# Fitting an antibody to a DUF1659 protein

The target is a DUF1659 domain-containing protein from Desulfosporosinus acididurans, possibly a single domain of it. Its site combines a helical stretch with neighboring strands and loops.

Target sequence: MPVVASAKDSVMVVTYQIGLTEQGSPKLSQRSFPNIKSTSSDQDVYDVAAALYSLQDYPLISVRRDNRVDLTP

Starting antibody Fv: VH: EVQLVESGGGLVQPDGSLRLSCAVSGYSENKPYLDNWIRQTPGKGLEWVASVFGDVMDLYNPSVKGRITISRDGSKNTFYLQMNSLRAEDTAVYYCAKISYDFLPWALSVWGQGTLVTVSS VL: DIQLTQSPSSLSASVGDRVTITCRASKSNSFNNSLKSNWYQQKPGRAPKLLIYAASKLQSGVPSRFSGSGSGTHFTLTISSLQPEDFATYYCQQRRFGKWTFGQGTKVEIK

Modelled complex:
């Protein structure tokens, strides 16, 4: 019986630098934004993350998109 | 040149509903669309209500979450604020506002003229 | 969440005076960072108008008597020589993580 894939909302995970550790290494933080519409393009998701972190003194390190799919028979 | 025009304000009973519209004219290319509703009362000044980021996500002020919904109609260059279960404290002038398409200075550079919502007591 | 507190809440000044308005951002979040303020002018019956962005940059069409400065949690808007058309309420504003927070406003009245 073939399974059916149903896309769910994605999660956008933004990693950014908030300072340095006592040892001088980058101190990182993450923030997750759930309810990212499954139909949105990866470019638009990245542009939103960049917009959210513009004008802050936190270097944007990475943007990850976690896509979720339900599989049912 | 981007221009915004609000509509849909008026007098409404407590627990009533109202839908505000913001018509967007002009051209903005190669930028994420960030559409915002800001309201203003004499007691609280300017207060952010909600934002919609194109077709990516929506954000809400916790004070209005659950009663207010922002949405966008990309094909008509219009975005909306649906307000339900209205209370006296929702009486305000409602502005729509957008950032310019300049990435670096994310500030609300384009505002509509405002539309008054009055919730009678 | 961040809170913005402006000082003073209101003031009266004469044409030609130097006026300074301050905006203090709370540090209720544990991270201390260099947040930047935007400044808006609002005249009665009109929508807010952007004056200063990124703490110190002047928006196009804004007279050079307006200036902004500051970093971290303390920001200022200065009007070097107050003019009659500067009667308005001024708001500081910051954007953090997709949220827009405004100060309570400073009303400037011309004597």
């Amino acid at each position: 019986m073939p399974v059916v894939a149903s896309a769910k909302d994605s999660v956008m995970v933004v990693t950014y630098q908030i300072g340095l550790t006592e040892q001088g290494s980058p101190k990182l933080s993450q923030r997750s934004f759930p309810n990212i519409k499954s139909t949105s393009s990866d470019q638009d998701v990245y542009d939103v993350a960049a917009a959210l972190y513009s004008l802050q003194d936190y270097p944007l390190i990475s943007v990850r998109r976690d896509n979720r799919v339900d599989l049912t028979p | 040149e981007v221009q915004l025009v609000e509509s849909g304000g008026g007098l409404v009973q407590p627990d009533g509903s109202l839908r505000l519209s913001c018509a967007v004219s002009g051209y903005s290319e190669n930028k994420p669309y960030l559409d915002n509703w800001i309201r203003q009362t004499p007691g609280k000044g300017l207060e952010w209500v909600a934002s919609v980021f194109g077709d990516v996500m929506d954000l809400y002020n916790p004070s209005v979450k659950g009663r207010i919904t922002i949405s966008r109609d990309g094909s008509k260059n219009t975005f909306y604020l649906q307000m339900n279960s209205l209370r006296a404290e929702d009486t305000a002038v409602y502005y729509c506002a957008k950032i310019s398409y300049d990435f670096l200075p994310w500030a609300l550079s384009v505002w509509g003229q405002g539309t008054l919502v009055t919730v009678s007591s | 969440d961040i809170q913005l507190t402006q000082s003073p809440s209101s003031l009266s000044a004469s044409v030609g005076d130097r006026v300074t308005i301050t905006c203090r951002a709370s540090k209720s979040n544990s991270f201390n960072n260099s947040l930047k303020s935007n400044w808006y002018q609002q005249k009665p019956g009109r929508a807010p108008k952007l004056l200063i962005y990124a703490a110190s940059k002047l928006q196009s069409g804004v007279p050079s008597r307006f200036s902004g400065s500051g970093s971290g949690t303390h920001f200022t808007l200065t009007i070097s020589s107050l003019q009659p058309e500067d009667f308005a309420t001024y708001y500081c504003q910051q954007r953090r993580f997709g949220k827009w927070t405004f100060g309570q406003g400073t009303k400037v009245e011309i004597k």

All structures and binding effects here are model predictions, so experiments might show something different. Numbering runs sequentially along each chain. Each trial is compared with the reference, the best design so far.

## Trial 1

True or false: V to L at heavy-chain position 56 strengthens predicted binding.

Result: False; predicted binding gets much weaker. In CDR-H2, V56 nestles among target I36, D44, V45 and V48 and shares a backbone hydrogen bond with target K37. The leucine variant cannot be placed reliably, perhaps because its longer side chain does not fit.

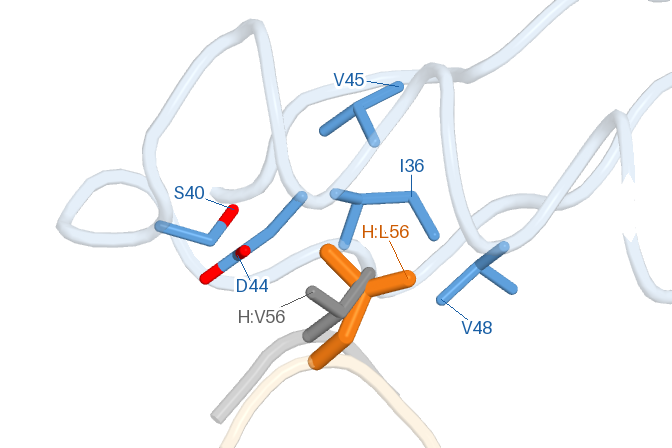
V to L at heavy-chain position 56 is shown with target I36, D44, V45 and V48 (old side chain gray, new orange, target blue). Throughout, dashed lines are the polar contacts of just the one model drawn; the discussion ignores those that don't recur across predictions.

## Trial 2

Would you expect V to Y at heavy-chain position 56 to push affinity up or down?

Result: Far down, the model predicts. The valine's contacts again give way to an uncertain binding geometry, suggesting that this hollow has little room for larger side chains.

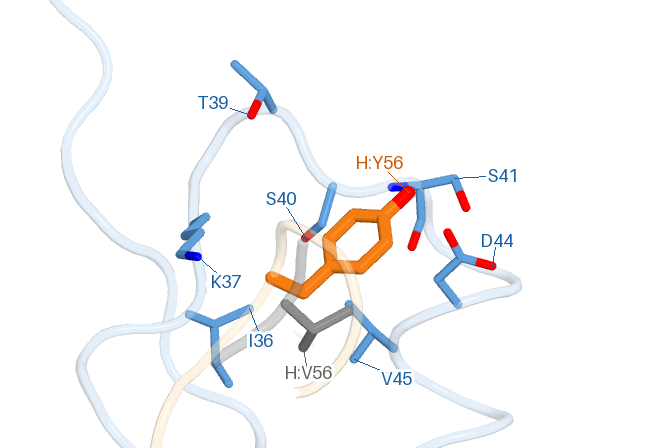
V to Y at heavy-chain position 56 is overlaid on the reference pose beside target I36, K37, D44 and V45.

## Trial 3

Do M to L at heavy-chain position 57 and A to G at light-chain position 54 make a weaker or stronger partner?

Result: Weaker, by prediction. Heavy-chain M57 rests against target F33 and I36, whereas branched leucine keeps only I36. Light-chain position 54 makes no lasting contact either way. Losing F33 may explain the decline, although this trial cannot separate the replacements.

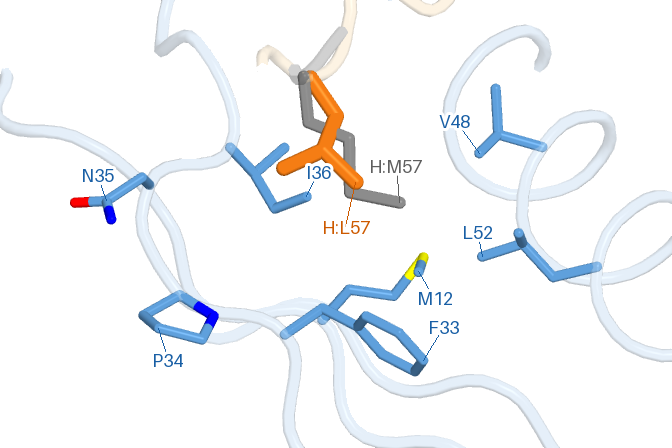
M to L at heavy-chain position 57 is shown with target F33 and I36.

## Trial 4

Do D to H at heavy-chain position 58 and S to G at light-chain position 34 improve binding?

Result: No, a predicted regression. Heavy-chain D58 forms a salt bridge with target K37, which histidine, lacking the negative charge, loses. That is a plausible cause, though light-chain position 34, with no steady contact before or after, could act indirectly.

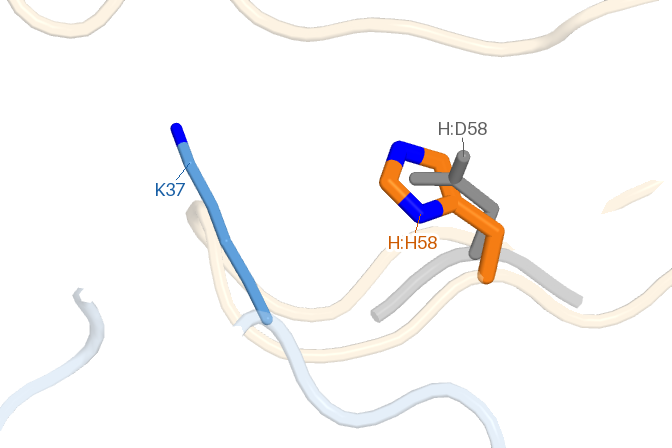
D to H at heavy-chain position 58 is shown with target K37.

## Trial 5

True or false: R to Y at light-chain position 95 strengthens predicted binding.

Result: False; predicted binding is essentially unchanged. This CDR-L3 arginine hydrogen-bonds to the backbone of target L52. Tyrosine instead leans on L52 and bonds through its own backbone to target Q56, while CDR-L1 gains contacts with target G19 and D57. The exchange seems even, and R95 stays.

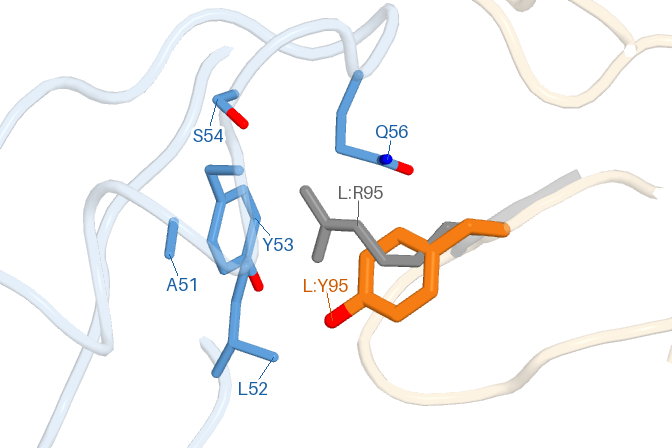
R to Y at light-chain position 95 is shown with target L52 and Q56.

## Trial 6

In your view, does W to I at light-chain position 100 push affinity up or down?

Result: Up, as modelled, and this variant becomes the reference. Neither residue at this CDR-L3 position steadily touches the target, and heavy-chain W106 loses contact with target A51. The contacts do not explain the gain.

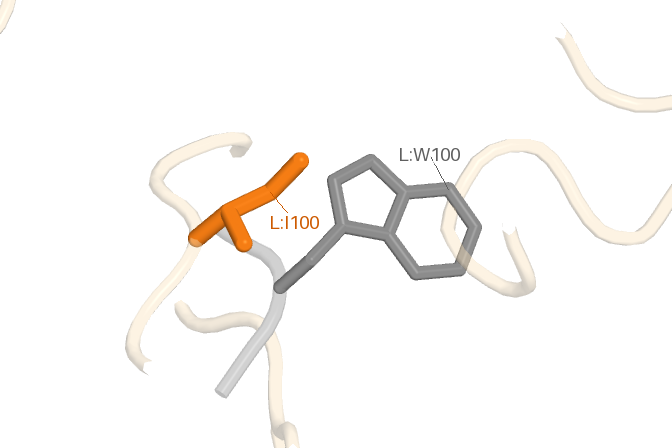
W to I at light-chain position 100 is shown with no target residue close enough to draw.

## Trial 7

Does N to K at light-chain position 32 make a weaker or stronger partner?

Result: Apparently neither, in the prediction. In CDR-L1, asparagine grazes target Y58, and lysine only brushes target D57, probably too lightly for their opposite charges to help. The reference stands.

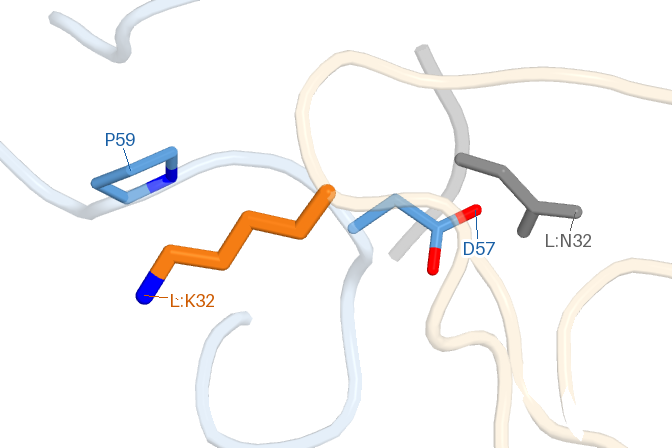
N to K at light-chain position 32 is shown near target D57 and P59, with the reference overlaid on the new pose.

## Trial 8

Does W to Y at heavy-chain position 106 improve binding?

Result: No; computed binding is neither better nor worse. This CDR-H3 tryptophan lies against target L52. Tyrosine contacts target A51 and L52 and hydrogen-bonds to their backbones, but such bonds may merely replace those made with water. The replacement is not kept.

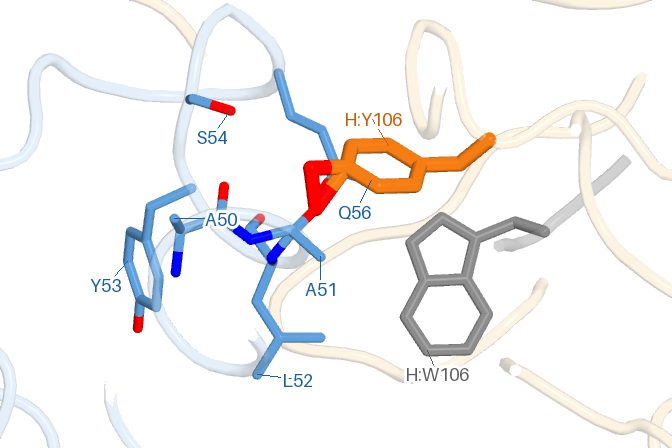
W to Y at heavy-chain position 106 is shown with target A51 and L52.

## Trial 9

True or false: D to A at heavy-chain position 55, with D to T at heavy-chain position 58, strengthens predicted binding.

Result: False; predicted binding gets weaker. Alanine removes a negative charge close to target D44 and skims target K37 and S40, while threonine gives up the K37 salt bridge. As in trial 4, the bridge seems valuable, though neither trial isolates it.

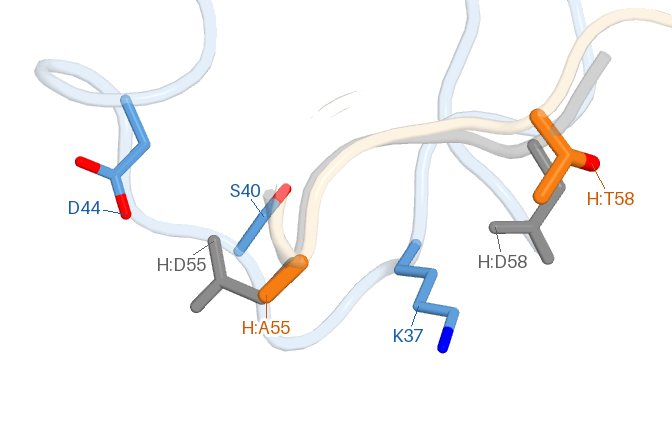
D to A at heavy-chain position 55 and D to T at 58 are shown with target K37, S40 and D44.

## Trial 10

Would you expect F to V at heavy-chain position 53, with F to L at light-chain position 31, to push affinity up or down?

Result: Neither direction, the model suggests. Heavy-chain position 53 keeps target V48 but loses L52. Light-chain position 31 keeps target Y16 and trades Y58 for I18. These smaller hydrophobic residues seem tolerated together, but the reference retains its phenylalanines.

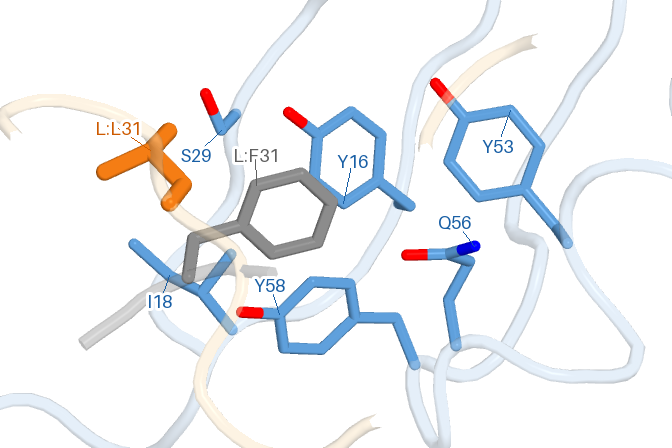
F to L at light-chain position 31 is shown with target Y16, I18 and Y58.

## Trial 11

Does N to L at light-chain position 33 make a weaker or stronger partner?

Result: Neither, as computed. The CDR-L1 asparagine has no persistent contact, whereas leucine meets target Y16, Y53 and Y58. Aromatic rings generally suit leucine, so the contacts leave the lack of benefit unexplained. N33 stays.

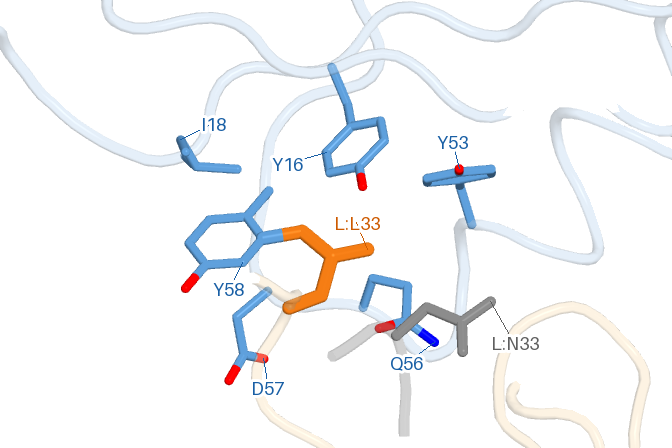
N to L at light-chain position 33 is shown near target Y16, Y53 and Y58, with the reference overlaid on the new pose.

## Trial 12

Do L to S at heavy-chain position 104 and W to H at heavy-chain position 106 improve binding?

Result: Yes, a predicted improvement, and both enter the reference. Histidine keeps tryptophan's contact with target L52, rests against and hydrogen-bonds to target Q56, and bonds to the backbone of target S54. Serine grazes target L55, where leucine had no steady contact. Heavy-chain P32 and P105 also gain contacts with target D44 and S54, respectively. Smaller, polar residues may seat CDR-H3 better at the helix's end, but the credit belongs to the pair.

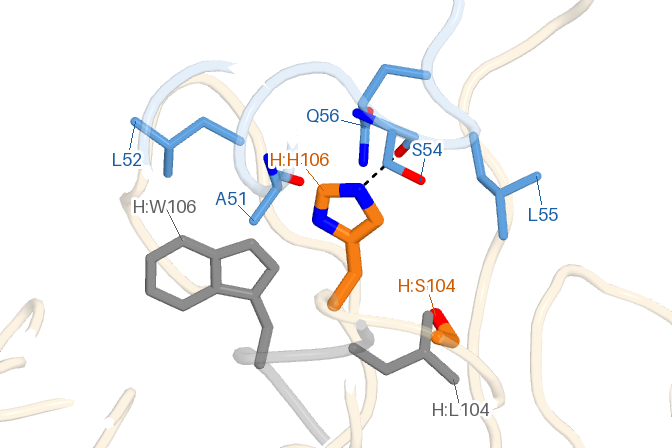
L to S at heavy-chain position 104 and W to H at 106 are shown with target L52, S54, L55 and Q56.

## Trial 13

True or false: G to Y at heavy-chain position 54 strengthens predicted binding.

Result: False; modelled binding weakens. The CDR-H2 glycine only brushes target K37. Tyrosine reaches target D44 and V48, but heavy-chain P32 loses its contacts with both and with target D47. The ring may displace CDR-H1 from the helix.

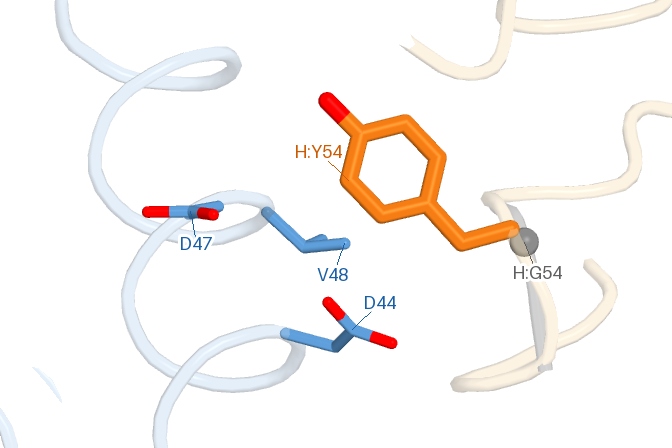
G to Y at heavy-chain position 54 is shown with target D44, D47 and V48.

## Trial 14

In your view, does N to S at light-chain position 32 push affinity up or down?

Result: Neither direction, by prediction. Asparagine makes no lasting contact in this reference, and serine scarcely reaches target Y58. As in trial 7, the position looks peripheral, and N32 stays.

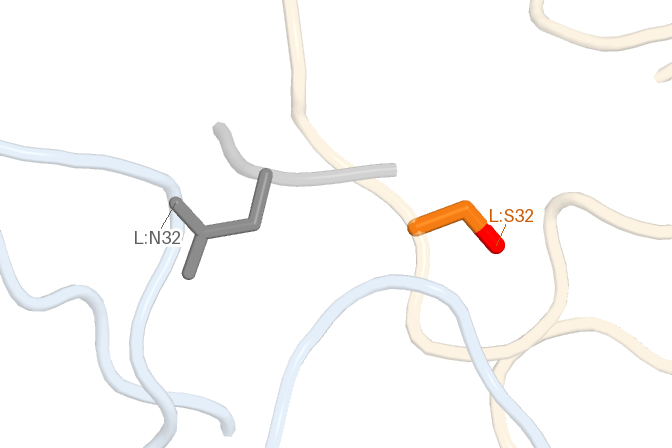
N to S at light-chain position 32 is shown with the reference overlaid on the new pose and no target residue close enough to draw.

## Trial 15

Do G to Y at heavy-chain position 54 and M to L at heavy-chain position 57 make a weaker or stronger partner?

Result: Much weaker, the model predicts. Tyrosine meets target D44, which heavy-chain P32 loses, and heavy-chain P105 parts from target S54. The decline exceeds that of tyrosine alone in trial 13, implicating leucine in this setting. Yet leucine keeps methionine's contacts with target F33 and I36, so its own contacts do not explain the extra cost.

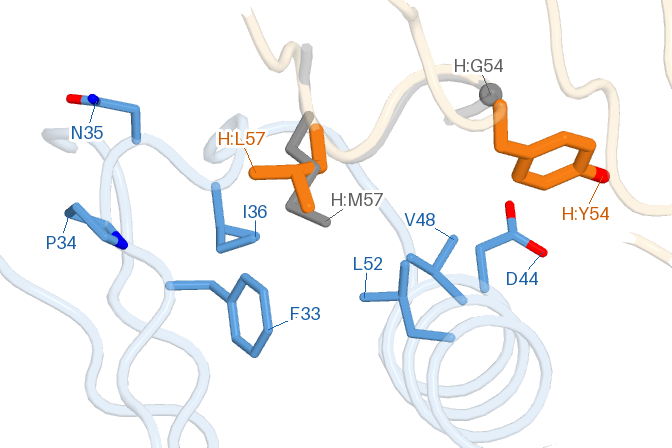
G to Y at heavy-chain position 54 and M to L at 57 are shown with target F33, I36, D44 and V48.

## What this target wants

The best design comes from trial 12 and is predicted to bind far better than the start, with moderate confidence in its interface. It carries W to I at light-chain position 100, L to S at heavy-chain position 104 and W to H at heavy-chain position 106.

Final sequence: VH: EVQLVESGGGLVQPDGSLRLSCAVSGYSENKPYLDNWIRQTPGKGLEWVASVFGDVMDLYNPSVKGRITISRDGSKNTFYLQMNSLRAEDTAVYYCAKISYDFSPHALSVWGQGTLVTVSS VL: DIQLTQSPSSLSASVGDRVTITCRASKSNSFNNSLKSNWYQQKPGRAPKLLIYAASKLQSGVPSRFSGSGSGTHFTLTISSLQPEDFATYYCQQRRFGKITFGQGTKVEIK

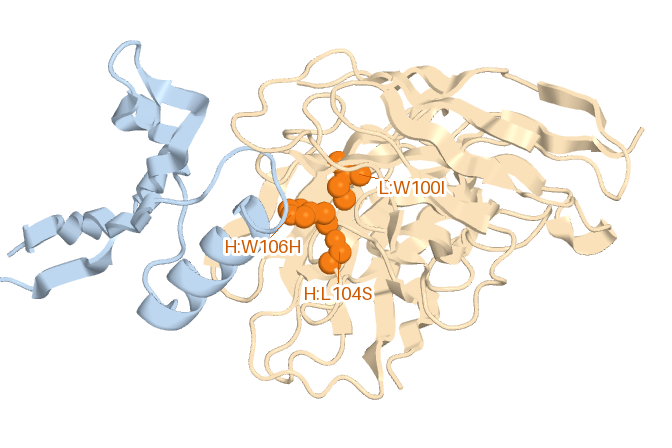
The final complex shows the target in pale blue and the binder in pale orange, with side chains that differ from the start as orange spheres.

The predictions favor a closely fitted heavy-chain CDR-H2: compact V56 among target I36, V45 and V48, flexible M57 against target F33 and I36, and probably acidic D58 opposite target K37. In heavy-chain CDR-H3, they favor polar S104 and H106 together, near target S54 to Q56. They also prefer isoleucine to tryptophan at light-chain position 100, for reasons the contacts do not reveal.

Extra light-chain contacts around the target's tyrosines bring no predicted gain. The models argue against leucine or tyrosine at heavy-chain position 56, leucine at 57, sacrificing the salt bridge at 58, and a bulky ring at 54, where glycine seems to leave room for heavy-chain P32 on the target's helix.